# Nanobody mutations against an Actinomycetes carrier domain-containing protein

Target, a carrier domain-containing protein from Actinomycetes: MTTIDTDEIQARVTSFIVDHLLGSESAGELDADSPLLEWGVLNSMNTARLLTFIREELHVSVPPTAITGRHFRSINTITSLVRSLLPTEVASA

Starting nanobody, numbered sequentially along the chain: EVQLVESGGGLVQPGRSLTLSCAASGSTSDRIYMGWYRQAPGKQRELVAAIIRSFIFRADSVKGRFTISRDNAKNSIYLQMNSLRPEDTALYYCARHDGYGSGYSYWGQGTQVTVSS

Here is the predicted structure of the unmutated complex.
Amino acid sequence: MTTIDTDEIQARVTSFIVDHLLGSESAGELDADSPLLEWGVLNSMNTARLLTFIREELHVSVPPTAITGRHFRSINTITSLVRSLLPTEVASA
Amino acid sequence: EVQLVESGGGLVQPGRSLTLSCAASGSTSDRIYMGWYRQAPGKQRELVAAIIRSFIFRADSVKGRFTISRDNAKNSIYLQMNSLRPEDTALYYCARHDGYGSGYSYWGQGTQVTVSS
Repeated sequence: MTTIDTDEIQARVTSFIVDHLLGSESAGELDADSPLLEWGVLNSMNTARLLTFIREELHVSVPPTAITGRHFRSINTITSLVRSLLPTEVASA
Repeated sequence: EVQLVESGGGLVQPGRSLTLSCAASGSTSDRIYMGWYRQAPGKQRELVAAIIRSFIFRADSVKGRFTISRDNAKNSIYLQMNSLRPEDTALYYCARHDGYGSGYSYWGQGTQVTVSS
């Protein structure tokens, strides 16, 4: 069985942010390090929506202690958090 | 089922340009995250550039040199690579990452780009 990798996590998180948290008429360049909290993209409501997406679609439950500004600053830090919460699997079997 | 076929790789001298193409089968839309990744021997695969709707993502190392574009009528994405450097040498993959829900990721076989004097 294929484990979701980091690139897939990043792509799906990015797709959610673009489709649901940014305006549909927006255009431009968005980096994986763009500071989503500082830009106001991730407020308390949008962070909750992102957490629901992560739980429902990526099957990762983010513990409350991990819901921090450091972890949710950018697409990169969100991706790293999600990856760190996945089972390391399967690499040891 | 989606199939992705990359083309346009080759051997070029530093400072030259190449255009990579990725043709997709199956249904597509501009709302689907598609991108170019690369992997050099002994290194981890890394994102080079991606496109979804009107948003473009590029690795810092390629900004100003590489441009991604999409042609929905041809079910294709392209990577224009200018000012190529030896560190750009890698196997370049096209990928499609369906969004959320029951989405799947699809990968091409890769096309080799070698930048050498």

Every structure and binding effect described here is predicted by computation, not measured.

## Y33→L/Y100→S

What happens when the binder gives up two tyrosines, in CDR1 and CDR3?

Result: A predicted loss, so the start remains the working design. Y33 rests against target A11 and T14, and Y100 against target F16 and H20. The candidate cannot be placed reliably, leaving its contacts unknown.

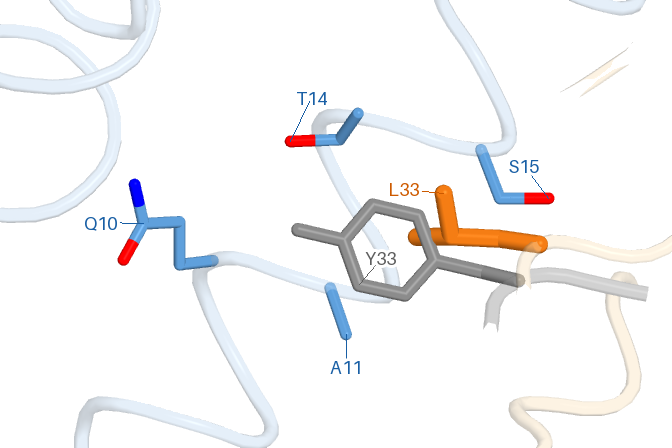
Y33→L near target A11 and T14, with the old side chain gray, the new orange and target residues blue. Only one of the repeated predictions is pictured each time, with dashes for its possible hydrogen bonds; only those that persist from model to model count as bonds in the text.

## G99→I

How does isoleucine compare with glycine in CDR3?

Result: Little predicted change, and G99 stays. Glycine only grazes target R12 and S15, whereas isoleucine meets S15, F16 and F53 and forms a backbone hydrogen bond to R12. Binder R53 loses a hydrogen bond to target S24, possibly offsetting this packing.

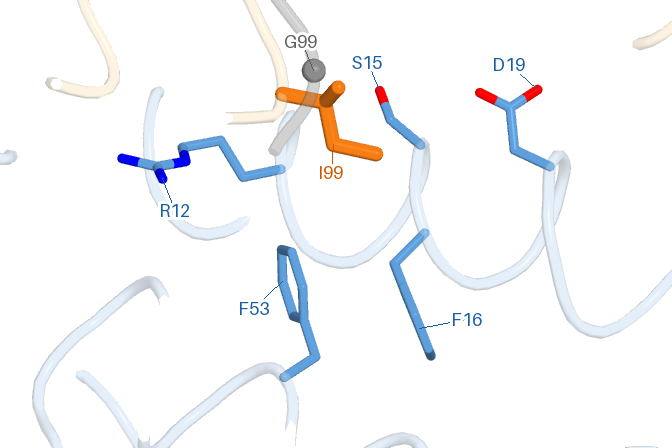
G99→I with target R12, S15, F16 and F53.

## I56→P

What does proline do in CDR2?

Result: It brings a large predicted loss and is dropped. I56 shares a backbone hydrogen bond with target L30. No dependable pose emerges for the candidate, but proline's rigid ring and missing amide hydrogen could disrupt that pairing.

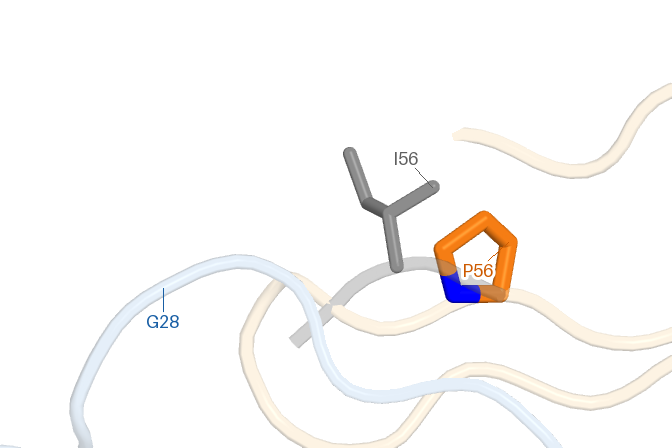
I56→P beside target G28.

## F57→Y

What follows from adding a hydroxyl to this CDR2 ring?

Result: The predicted loss is large, so F57 stays. It lies against target T14, L30 and D31, where a hydroxyl may be crowded or costly to bury. The candidate's placement is too uncertain to check this.

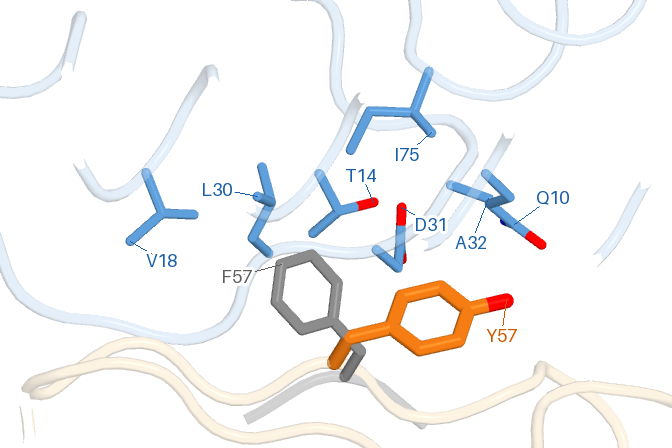
F57→Y among target T14, V18, L30 and D31.

## Y100→S

How does this CDR3 mutation fare alone?

Result: The prediction is about level, and Y100 is retained. Serine gives up target F16 and H20 without finding a lasting partner, and binder R53 loses its salt bridge to target D19. This tolerance suggests that Y33→L drives the first candidate's loss, alone or in combination.

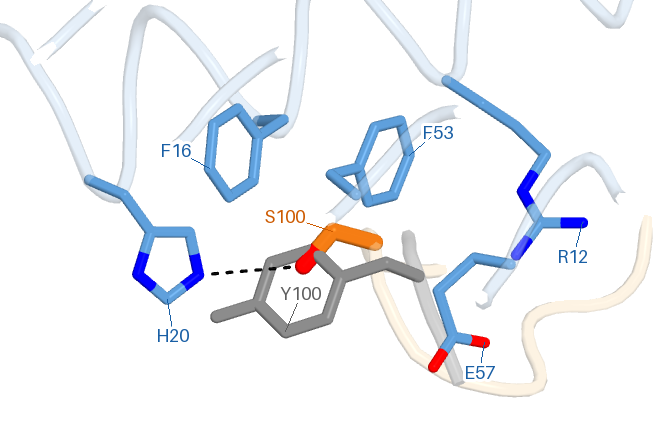
Y100→S with target F16, H20, F53 and E57.

## I56→F

What does an aromatic ring do at this CDR2 position?

Result: A predicted gain, and F56 enters the working design. It keeps the backbone bond to target L30, adds one to G28 and lies against G28 and E29. The flat ring may steady the pairing with this target loop. Binder G103 also gains a backbone hydrogen bond to target R12.

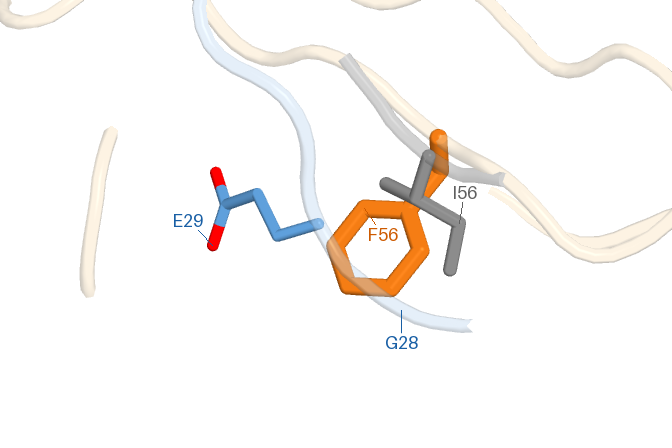
I56→F beside target G28 and E29.

## F56→T

How does small, polar threonine compare at the same site?

Result: F56 stays, as threonine gives a predicted loss. The packing and both backbone bonds disappear, leaving only glancing contact with target E29 and L30. Backbone pairing here apparently depends on the side chain too.

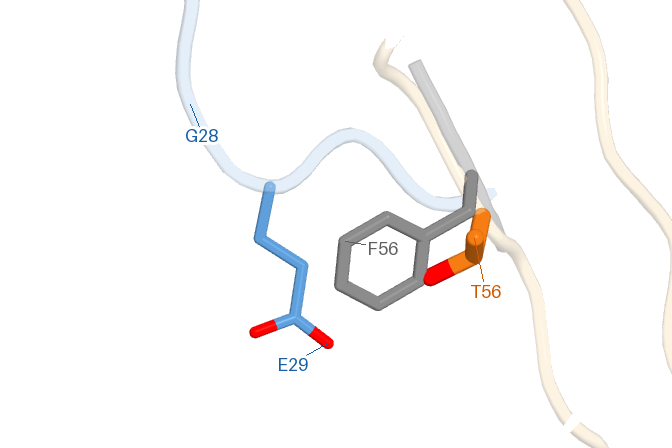
F56→T beside target G28 and E29.

## F55→V

What if the neighbouring CDR2 residue shrinks?

Result: The working design takes V55 with a predicted gain. Phenylalanine touches target V18, L22, S26, A27 and L30, while valine keeps only V18, S26 and L30. Lost contacts do not explain the gain, though a compact hydrophobic group may fit with less strain.

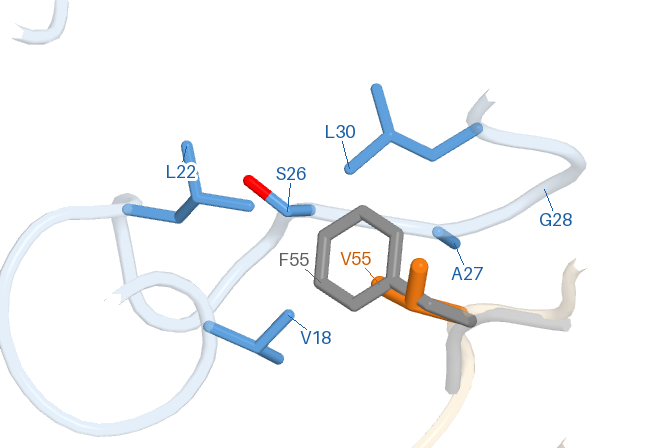
F55→V among target V18, L22, S26 and L30.

## V55→K

What comes of putting a positive charge there?

Result: A loss is predicted, and valine remains. Lysine hydrogen-bonds to target S26 but abandons the packing with V18 and L30. A charged group probably suits these nonpolar neighbours poorly.

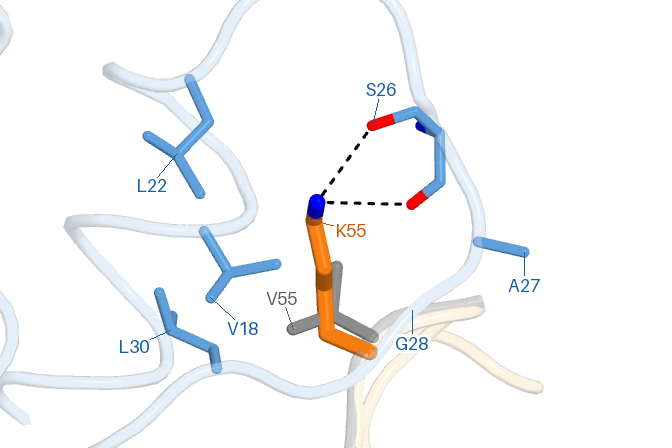
V55→K among target V18, S26 and L30.

## G99→I/G101→P

What happens when two CDR3 glycines are replaced together?

Result: Both mutations are carried forward with a predicted gain. Where G99 only brushes target R12, I99 nestles against R12, S15, F16 and F53. P101 forfeits glycine's backbone bond to target R12 and skims E57. Proline may stiffen the loop around isoleucine, but it is never tried alone, and the neutral G99→I result comes from an earlier design, so credit belongs to the pair.

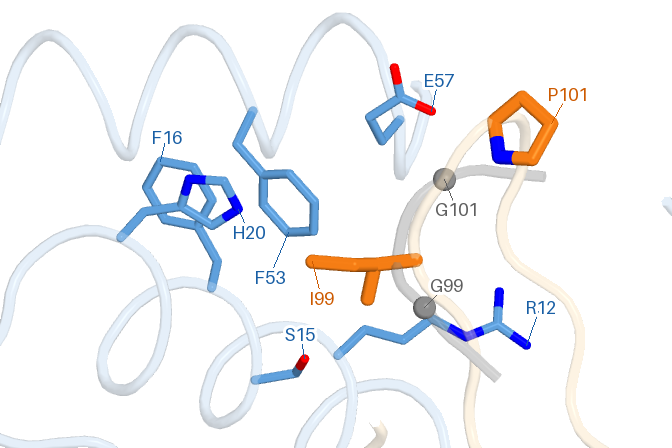
G99→I/G101→P with target R12, S15, F16, F53 and E57.

## I99→T/Y100→S

How do two small hydroxyl-bearing residues fare in CDR3?

Result: They produce a predicted loss and are discarded. T99 retains target R12 and S15 but misses F16 and F53. Y100 now lies against target H20, F53 and E57, whereas serine scarcely reaches E57. Poorer coverage of the target's aromatic patch is a plausible shared cause.

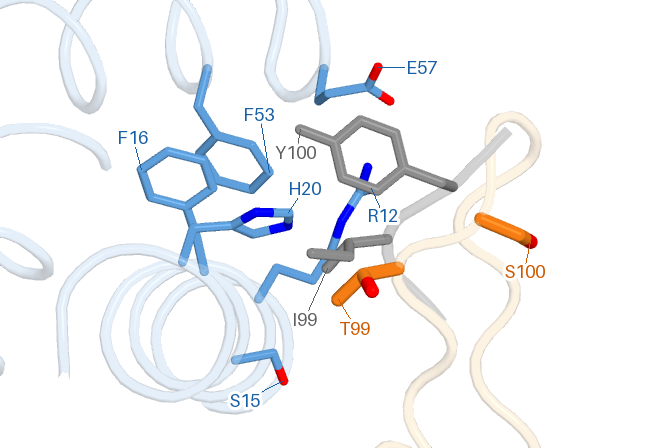
I99→T/Y100→S with target F16, H20, F53 and E57.

## R58→N

What if this CDR2 arginine becomes a neutral amide?

Result: A large predicted loss keeps R58 in place. Its salt bridge with target E29 becomes a hydrogen bond, which probably cannot replace the charge attraction. Binder F57 also loses contact with target V18.

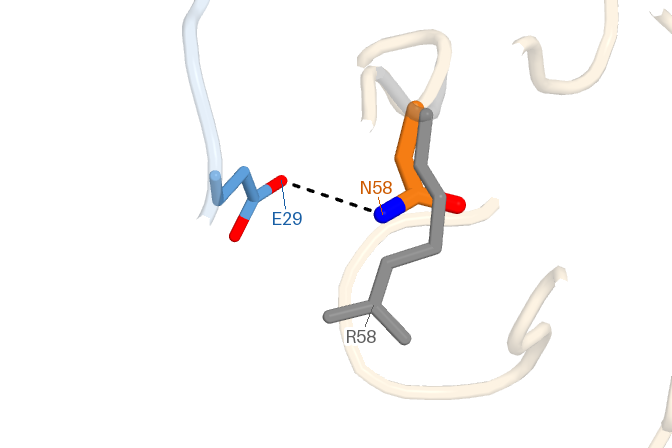
R58→N beside target E29.

## Y100→P/Y104→E

What do proline and glutamate do in place of two CDR3 tyrosines?

Result: The pair shows a predicted loss and is set aside. P100 keeps target F53 and E57 but loses H20, while position 104 stays at the fringe of target R12. Binder R31 and R53 lose packing with target D19. Neither mutation can be blamed separately.

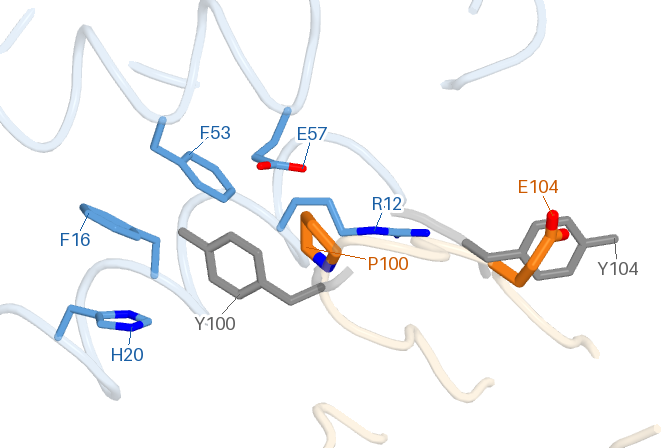
Y100→P/Y104→E with target R12, H20, F53 and E57.

## S105→F

How does a bulky ring compare with this CDR3 serine?

Result: Serine stays, because the predicted loss is large. Phenylalanine keeps target E8 and adds A11, but sacrifices the hydrogen bond to R12. Binder H97 shifts from target E8 and A11 to R12, suggesting that the ring displaces it.

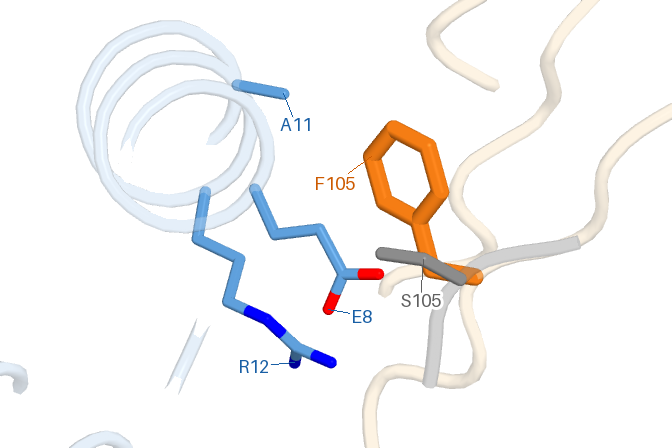
S105→F with target E8, A11 and R12.

## D98→E

Does lengthening this acidic CDR3 side chain matter?

Result: The prediction hardly moves, and D98 is kept. Either residue only grazes target R12, consistent with a peripheral position.

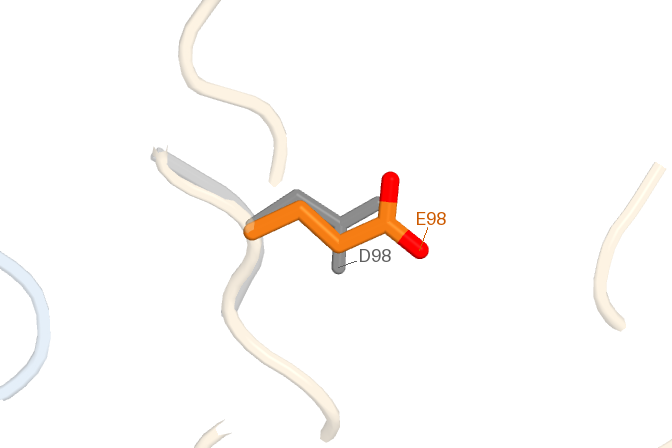
D98→E, with no target residue near enough to draw.

## R53→Y

What happens when tyrosine replaces this CDR2 arginine?

Result: The candidate is dropped with a large predicted loss. Tyrosine still meets target D19 and S24 and adds V18, but a hydrogen bond replaces the D19 salt bridge. Charge seems to matter more than the added contact, though binder R31, R45 and F57 also lose some packing.

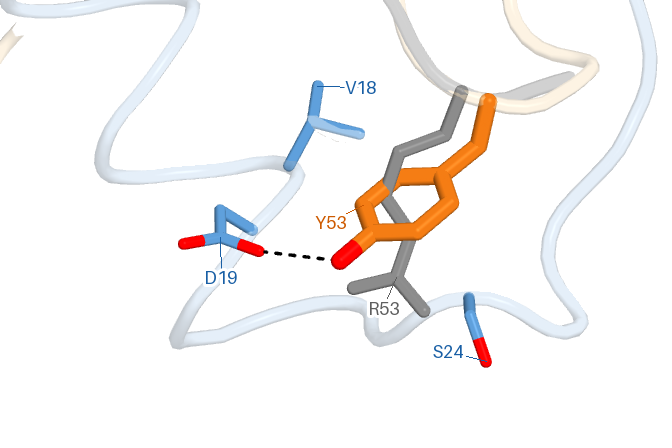
R53→Y with target V18, D19 and S24.

## R58→S

How does serine fare at CDR2 position 58?

Result: It gives a predicted loss, so arginine remains. Serine hardly reaches target E29, and the salt bridge goes. Binder K63 forms its own bridge to that glutamate, perhaps explaining why the loss is milder than with asparagine.

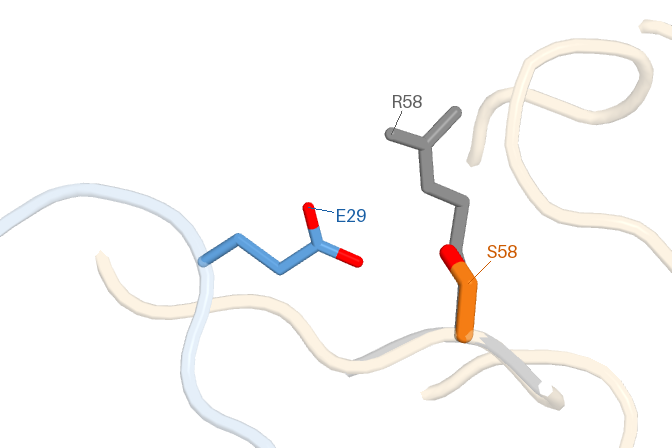
R58→S beside target E29.

## V55→L/F56→H

What do a longer aliphatic chain and a more polar ring do together in CDR2?

Result: A large loss is predicted, and neither is adopted. V55 and F56 normally contact target V18 and the loop from S26 to L30. The candidate has no trustworthy pose, so contacts cannot show which mutation is responsible.

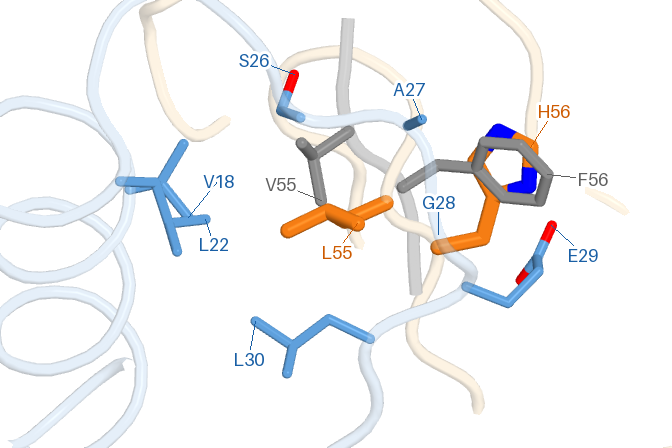
V55→L/F56→H with target V18, S26, G28, E29 and L30.

## S102→H

What does histidine change at this CDR3 position?

Result: Essentially nothing in the prediction, and S102 stays. Both side chains merely skirt target E57, which probably explains the tolerance.

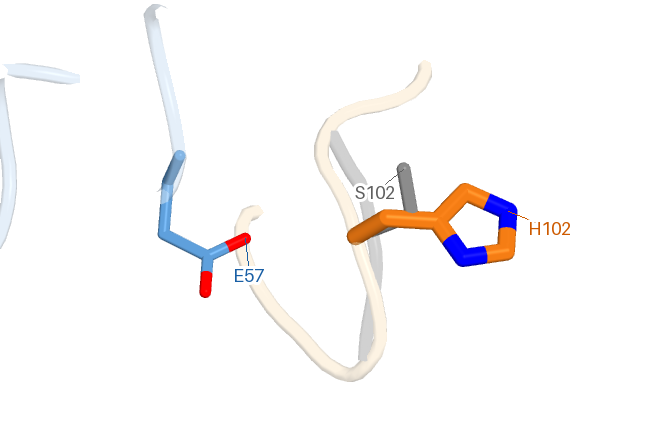
S102→H beside target E57.

## F55→V/I56→F/G99→I/G101→P

The best design of the series carries these four mutations, with a large predicted gain over the start and a confidently modelled interface: EVQLVESGGGLVQPGRSLTLSCAASGSTSDRIYMGWYRQAPGKQRELVAAIIRSVFFRADSVKGRFTISRDNAKNSIYLQMNSLRPEDTALYYCARHDIYPSGYSYWGQGTQVTVSS

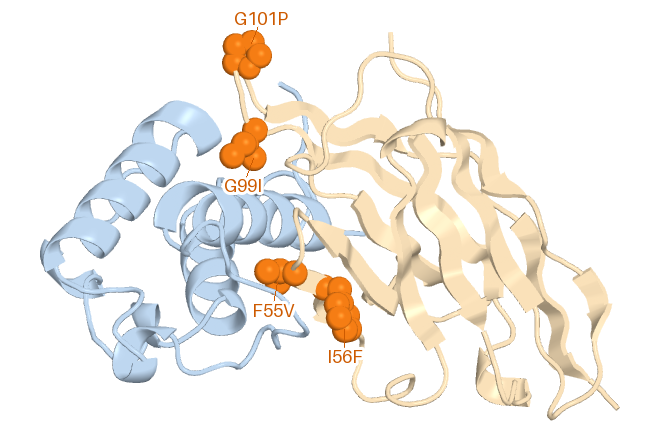
The final complex, with the target pale blue, the binder pale orange and side chains that differ from the start as orange spheres.

## What this target wants from a binder

The predictions favor a CDR2 that pairs its backbone with target G28 and L30, using compact, hydrophobic V55 and aromatic F56 and F57. They also favor positive charges facing the target's acids, especially binder R53 at D19 and binder R58 at E29.

In CDR3, they favor I99 together with P101, the isoleucine covering target F16 and F53, and a small, polar S105 beside target E8 and R12. Binder Y33 probably matters too, while positions 98 and 102 tolerate the mutations tried.

In the binder, the predictions argue against lysine at 55, proline or threonine at 56, a hydroxyl on the ring at 57, neutral replacements at 53 or 58, and a bulky ring at 105. Extra contact alone does not ensure a predicted gain, particularly when it costs a salt bridge or displaces a neighbour.